Side-chain replacements in a minibinder against a FERM domain-containing protein

The target is a FERM domain-containing protein from Bacillota.

Target sequence, which may be a single domain of the protein: MLALEILDIKDFTSKLFVGNVFDTFCLSEAAFTTFLTCTIDGKLKKDFFDSGQAPDDRSLSLWSEVKPYCYTLIRGRRTPLHFKIVFQLSPKNTEKMLHSSGASLTAEDVFGLFLNCQFEKGRLICTTGTSLKVFSTDRTVDQLWDDLVRRFFRQQKISFEER

Starting sequence of the 77-residue minibinder: DLRRILRAIRQLQRRFRNDFFKRQLLQQLMRMLEYAMRIADYDDHDDDDDDDDEEVEEIIEMLLEKLEKFLRIFGFN

Co-folded model of the target and the binder:
């Protein structure tokens, strides 16, 4: 588990709500608190789609699909009191990570690889987390996910300090 | 002692019941604890093989490390 404090909050929020940096992540949960709280679950409602149009490789929305609505909630002159966005690595990218590493656990063993982005009281902290479907004492998946997030933030030029 | 750890995790689960991310982390800790408790129950009599005691100790150490890190990041209200 990593805890990464974001040093340039304006840059990060631009990448989050305006840029495309996080577009390919799935959304597990989001909440935005201004004068009220809006919550968004990322759970796709397959019955809403026309026949054959629903994604068959994921149960969660992509951030790119939800981001425009979230931006509407938080844009304006006043800073939100709080927000939380729980990203989850897509099933396809979870499989790629595990396969390229030679890990003994497979994507079927992983419930989710999470990135929790939380803003409160002028601080923005991103925390990594791993949830497995099976009992395991193997630290490899946690280490792979932590390393992937650290490299991703560096590649995207996100300024952070590890806590 | 496993019972103290159980009470601590249960309390954290109640406190963070409305937080998806923290629930996932605490659920993992609970699974580790439940496994350690099952092994400890099997090892309660003259079948004392040091392998079972060592496995329980290793799981407890990993569990405490993860719990301490959770509390360091989220536990100060």
């Amino acid at each position: 588990m990593l805890a990464l404090e974001i040093l340039d909050i304006k840059d990060f929020t631009s990448k989050l709500f305006v840029g495309n940096v996080f577009d390919t992540f799935c959304l597990s949960e989001a909440a935005f608190t201004t004068f009220l709280t809006c919550t968004i679950d990322g759970k796709l409602k397959k019955d809403f789609f026309d026949s054959g149009q629903a994604p068959d490789d994921r149960s969660l929305s992509l951030w790119s699909e939800v981001k425009p609505y979230c931006y509407t909630l938080i844009r304006g002159r006043r800073t939100p009191l709080h927000f939380k966005i729980v990203f989850q690595l897509s099933p396809k990218n979870t499989e790629k990570m595990l396969h390229s590493s030679g890990a003994s656990l497979t994507a079927e063993d992983v419930f989710g690889l999470f990135l929790n982005c939380q803003f409160e009281k002028g601080r923005l902290i991103c925390t990594t987390g791993t949830s497995l479907k099976v009992f395991s004492t193997d630290r490899t998946v946690d280490q792979l996910w932590d390393d992937l997030v650290r490299r991703f933030f560096r590649q995207q030029k996100i300024s952070f300090e590890e806590r | 002692d496993l019972r103290r750890i159980l009470r601590a995790i249960r309390q954290l689960q109640r406190r963070f019941r409305n937080d998806f991310f923290k629930r996932q982390l605490l659920q993992q800790l609970m699974r580790m604890l439940e496994y350690a408790m099952r092994i400890a129950d099997y090892d309660d009599h003259d079948d004392d093989d040091d392998d079972d005691d060592e496995e329980v100790e290793e799981i407890i150490e990993m569990l405490l490390e993860k719990l301490e890190k959770f509390l360091r990041i989220f536990g100060f209200n």

Nothing here has been measured in an assay; all structures and effects on binding are a model's predictions.

1. For the F20N variant, binding to the target is predicted to be far weaker. F20, in the binder's second helix, rests against target strand residues S28, E29, V86 and F114. Asparagine keeps only E29, to which it forms a hydrogen bond, and binder Q24 and Q28 also lose contacts. A polar bond appears to be a poor exchange for covering nonpolar surface. The starting design remains the parent sequence, the best so far and the basis of the next variant.

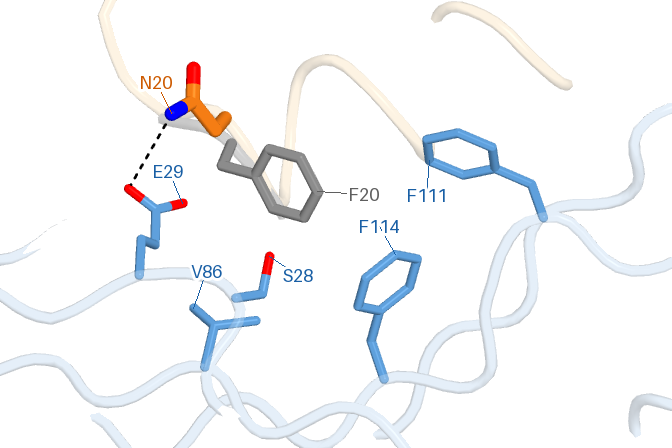
F20N, with the old side chain in gray, the new one in orange, and target S28, E29, V86, F111 and F114 in blue. Here and below, any dashes link polar atoms that lie close in one sampled model; the text goes by what most predictions agree on, which may be fewer bonds.

2. Per the model, binding after F21T+K22H+M32L falls far below that of the parent sequence. In the binder's second helix, F21 lies across target V86, F114, N116 and T127 to G129, K22 grazes target Q118, and M32 meets target F135. The variant cannot be placed reliably, so its contacts are unknown. Loss of the broad F21 contact is a plausible cause, though the replacements are not separated here.

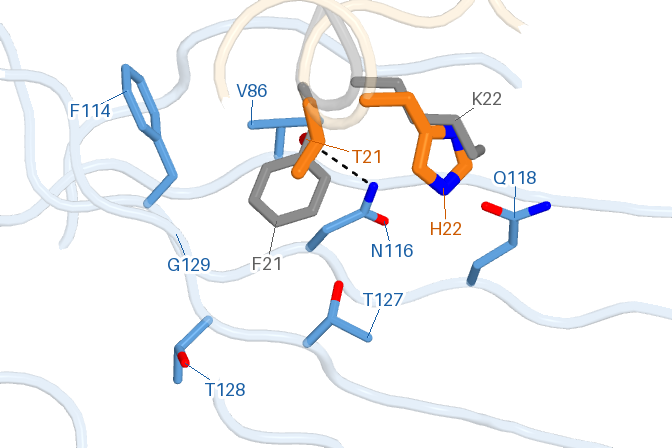
F21T and K22H beside target V86, F114, N116, Q118 and T127 to G129.

3. The computed outcome of F21I is a greatly destabilized complex. Again no dependable bound arrangement emerges, this time from a change at binder position 21 alone. Isoleucine is hydrophobic but branched and shorter, which suggests that the target strands call for the reach and flat face of a ring as well as nonpolar character.

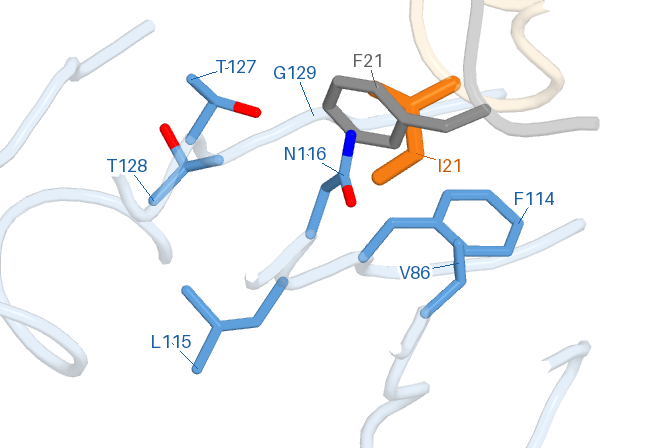
F21I with target V86, F114 to N116 and T127 to G129.

4. Predicted binding by the K69R variant resembles that of the parent sequence. K69, in the binder's third helix, lies against target M1 and donates a hydrogen bond to its backbone. Arginine keeps the contact without the bond, so that bond seems to contribute little. The replacement is not retained.

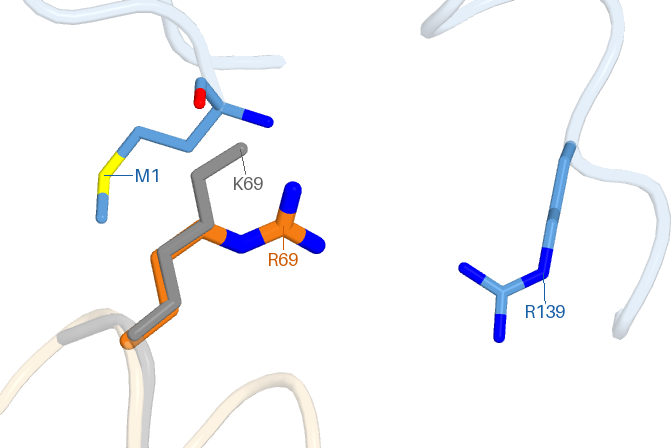
K69R near target M1 and R139.

5. For the R31K variant, the interface is expected to hold about as well as before. Arginine and lysine at this position in the binder's second helix both donate a hydrogen bond to the backbone of target L132, and apparently serve equally well. The parent sequence keeps R31.

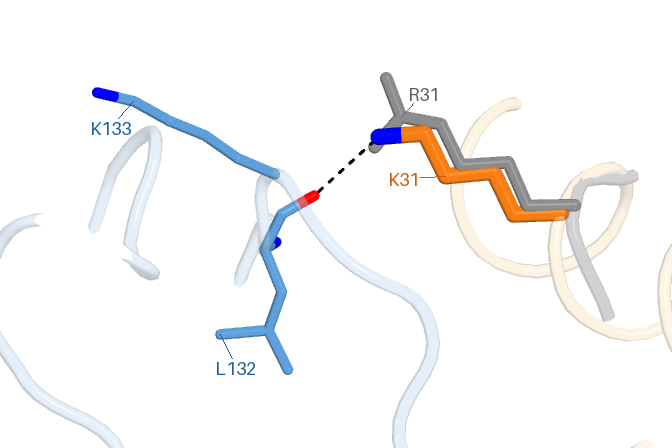
R31K alongside target L132 and K133.

6. Modelled binding after F20S+Q24F+Y35P drops steeply relative to the parent sequence. In the binder, S20 trades the broad ring contact for a hydrogen bond to target E29. F24 still meets target F111 and F114 but lacks the glutamine's bond to S131. P35 keeps contact with target F135, although proline tends to disrupt helices. Any of these could contribute, and a new contact between binder L25 and target G129 does not compensate.

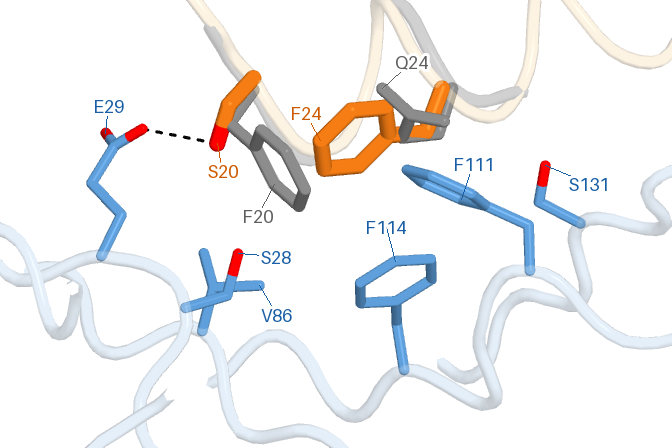
F20S and Q24F with target S28, E29, V86, F111, F114 and S131.

7. The predicted effect of F20A+Y35H+E65M is to destabilize the complex severely. Binder A20 only brushes target E29, while H35 stays against target F135. In the binder's third helix, M65 gives up the glutamate's salt bridge to target R139 and scarcely reaches that residue. Losing the ring and the ion pair probably explains the result, but their shares cannot be assigned.

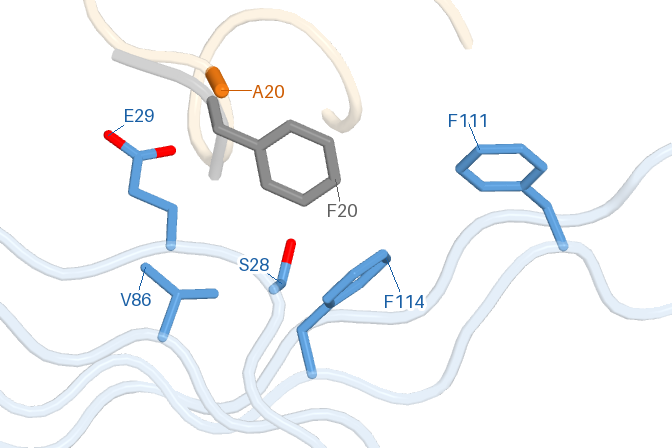
F20A facing target S28, E29, V86, F111 and F114.

8. Computed binding by the F21L+L25F+Y35F variant trails that of the parent sequence by a wide margin. In the parent, binder L25 sits at the fringe of target M1, G129 and T130, and binder Y35 leans on target F135. The variant has no trustworthy placement to compare. As with F21I, removal of the ring at position 21 may be sufficient, although the other replacements could add to the loss.

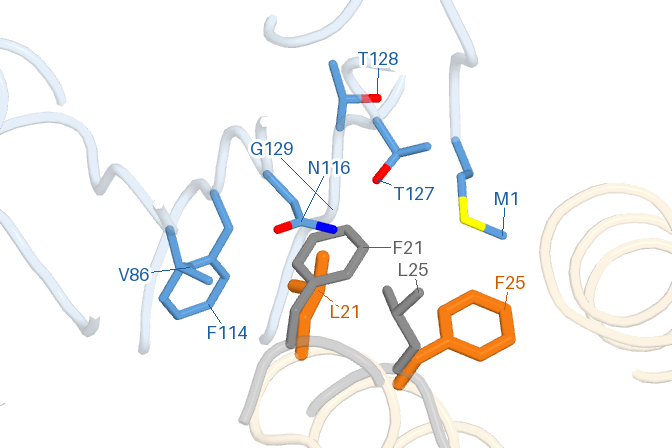
F21L and L25F among target M1, V86, F114, N116 and T127 to G129.

9. For the L25W+K66R+F70V variant, the modelled interface is far weaker. Binder W25 reaches target M1, T128 and G129 and forms a hydrogen bond to the T128 backbone. R66 preserves the salt bridge to target D142, and V70, like the phenylalanine before it, only skims target M1. Binder F74, however, loses target T127. These contacts do not readily explain so large a decline; crowding by tryptophan or poorer packing within the binder are possibilities.

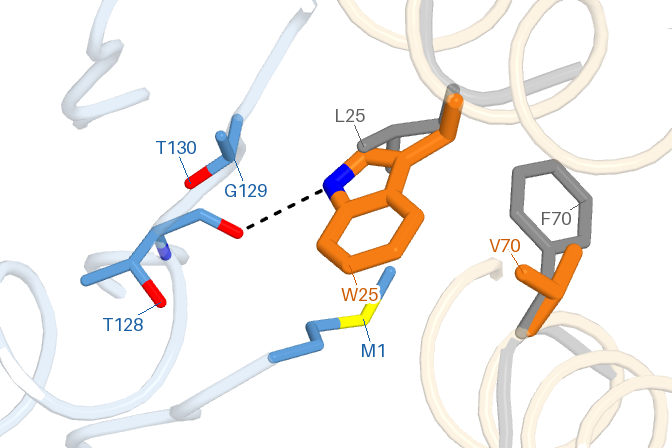
L25W and F70V near target M1, T128, G129 and T130.

10. Per the model, binding after M32F rises above that of the parent sequence. Methionine at this second-helix position touches target F135, whereas phenylalanine spans both F135 and T137 in the same target loop. The neighboring binder residue R31 also gains contact with target K133 and a hydrogen bond to its backbone. A rigid aromatic side chain may seat the helix more snugly against the loop. M32F enters the parent sequence.

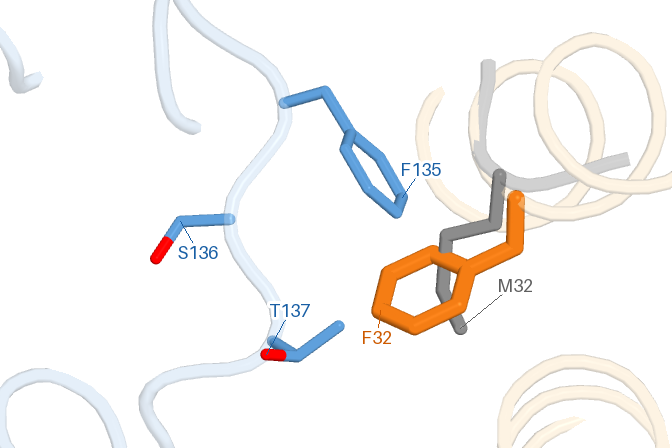
M32F beside target F135, S136 and T137.

11. The expected outcome of M62H is a less stable complex. M62, in the binder's third helix, rests on target T137. Histidine keeps that contact and adds target R139, including a hydrogen bond. The added contacts do not account for the decline, but a flexible, nonpolar chain may fit here better than a polar ring. M62 stays.

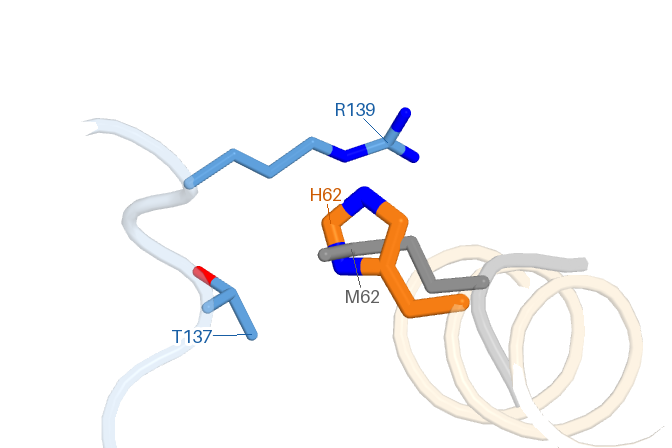
M62H with target T137 and R139.

12. Predicted binding by the Q24F variant lags far behind that of the parent sequence. Binder Q24 lies against target F111 and F114 while forming a hydrogen bond to S131. Phenylalanine touches F111 and S131 but loses both F114 and the bond, and binder F20 and Q28 shed contacts too. Despite its aromatic surroundings, the site seems to prefer a slender side chain with a polar tip.

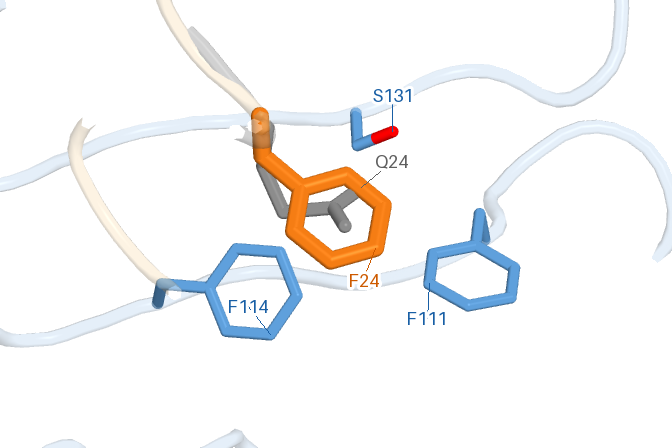
Q24F against target F111, F114 and S131.

13. For the M62Y variant, the interface is computed to be weaker. Tyrosine adds target R139 to the existing T137 contact, and binder L25 and F32 gain contacts as well. Elsewhere, hydrogen bonds disappear between binder Q24 and target S131 and between the binder F20 backbone and target E29. Together with M62H, this suggests that rings suit position 62 less well than methionine, here perhaps by shifting the binder.

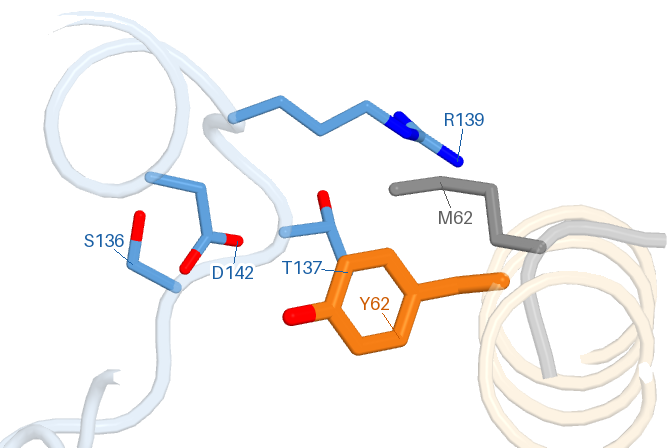
M62Y near target S136, T137, R139 and D142.

14. In the model, binding after F21S+R72Y+F74T moves sharply downward from the parent sequence. Besides the F21 ring, the binder loses F74, which meets target T127, and R72, which only just reaches target R163. No reliable complex is obtained. The replacements are confounded, but every variant lacking F21 has behaved this way.

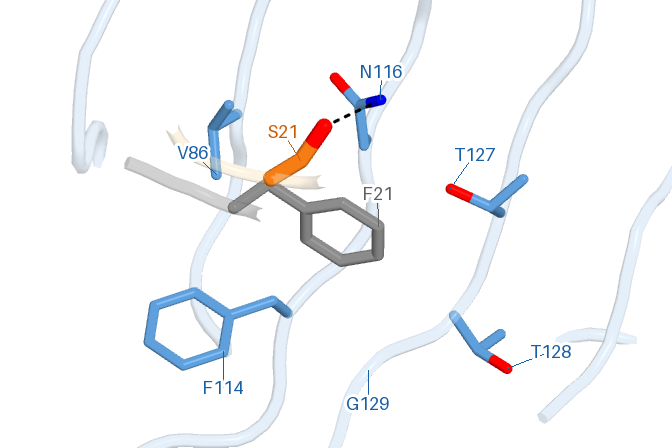
F21S with target V86, F114, N116 and T127 to G129.

15. The modelled outcome of F20L+F32V+E65L is strong destabilization of the complex. Binder L20 retains only target E29, V32 keeps target F135 but loses T137, and L65 abandons the salt bridge to target R139. Binder R31 and M62 also lose their hold on the target loop. Nonpolar character alone seems unable to substitute for size or charge, though no single replacement can be blamed.

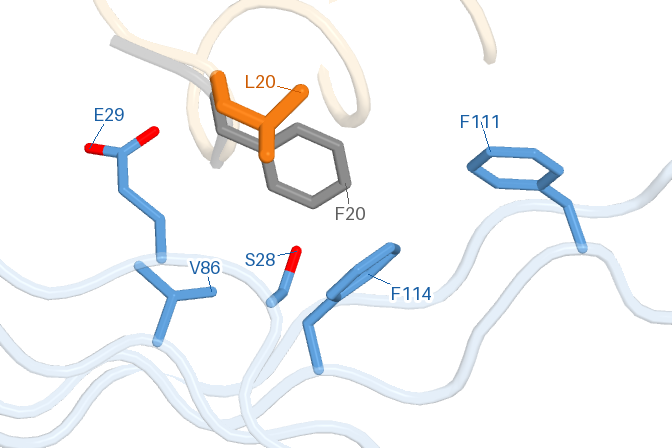
F20L beside target S28, E29, V86, F111 and F114.

16. Predicted binding by the L25M+R31M+Y35E variant surpasses that of the parent sequence. Binder M25 settles against target M1 and G129, which leucine only grazed. M31 exchanges hydrogen bonds to the target backbone at L132 and K133 for nonpolar contact with V134 and F135, and E35 still lies against target F135. Binder I73 gains target T127, while F32 loses target T137 and K66 loses its salt bridge to target D142. The flexible methionines may conform better to this surface, but no replacement is isolated. All three join M32F in the parent sequence.

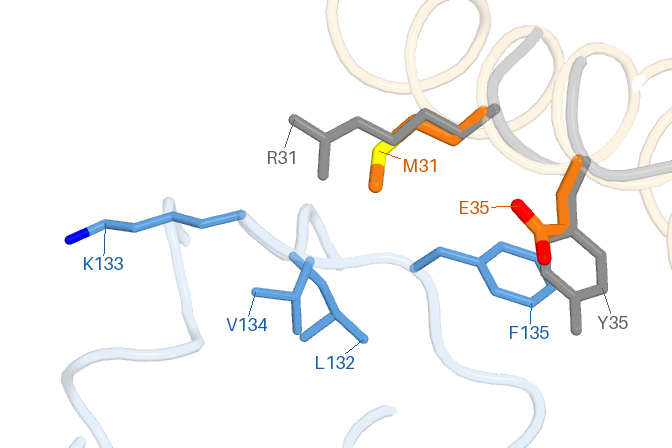
R31M and Y35E along target L132, K133, V134 and F135.

17. For the Q27M+E68D+K69R variant, the interface is predicted to be about as strong as in the parent sequence. Binder positions 27 and 68 make no lasting contact with the target before or after replacement. R69 keeps the lysine's interactions with target M1 and adds a hydrogen bond to the backbone of target R163, without evident benefit. None of the replacements is carried forward.

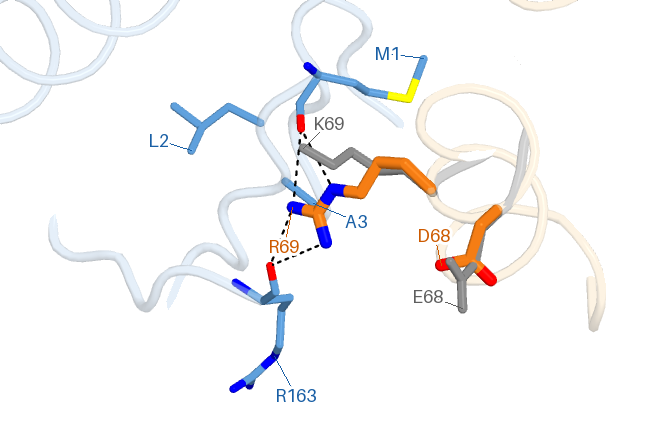
K69R and E68D near target M1, L2, A3 and R163.

18. Per the model, binding after Q11R moves neither appreciably up nor down. Position 11 lies in the binder's first helix, where neither glutamine nor arginine engages the target consistently, so the added charge presumably has no partner. The parent sequence is unchanged.

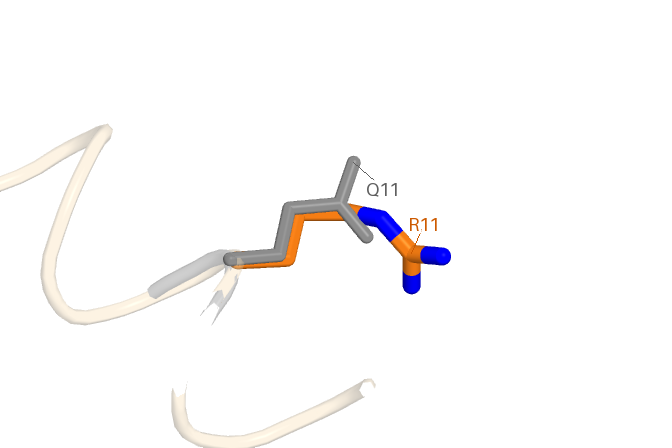
Q11R on the binder, with no target residue close enough to be drawn.

The best design overall carries L25M+R31M+M32F+Y35E. Its interface is modelled with confidence, and it is predicted to bind better than the starting design.

Final sequence: DLRRILRAIRQLQRRFRNDFFKRQMLQQLMMFLEEAMRIADYDDHDDDDDDDDEEVEEIIEMLLEKLEKFLRIFGFN

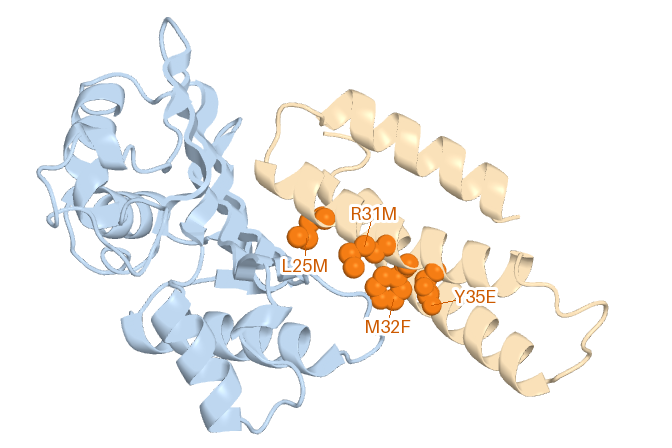
The final complex, with the target in pale blue, the binder in pale orange, and side chains that differ from the start as orange spheres.

The predictions favor a binder whose second helix lays the rings of F20 and F21 on the target strands around V86 and F114. Every variant with a smaller residue at either position, polar or aliphatic, is predicted to bind far worse. Beside them, binder position 24 favors glutamine, which both touches the target's rings and bonds to its S131. Binder Q28 also bonds to that serine, but is untested.

Along the target loop around F135, the predictions favor nonpolar contact, with phenylalanine at binder position 32. Methionines at 25 and 31 with glutamate at 35 are favored as a set. In the binder's third helix, M62 is preferred to histidine or tyrosine, and position 69 accepts lysine or arginine. The E65 salt bridge to target R139 and the F74 contact with target T127 seem worth keeping, although those residues are replaced only alongside others. Above all, the predictions argue against shrinking F20 or F21, placing phenylalanine at 24, or assuming that a larger side chain with additional contacts will bind better.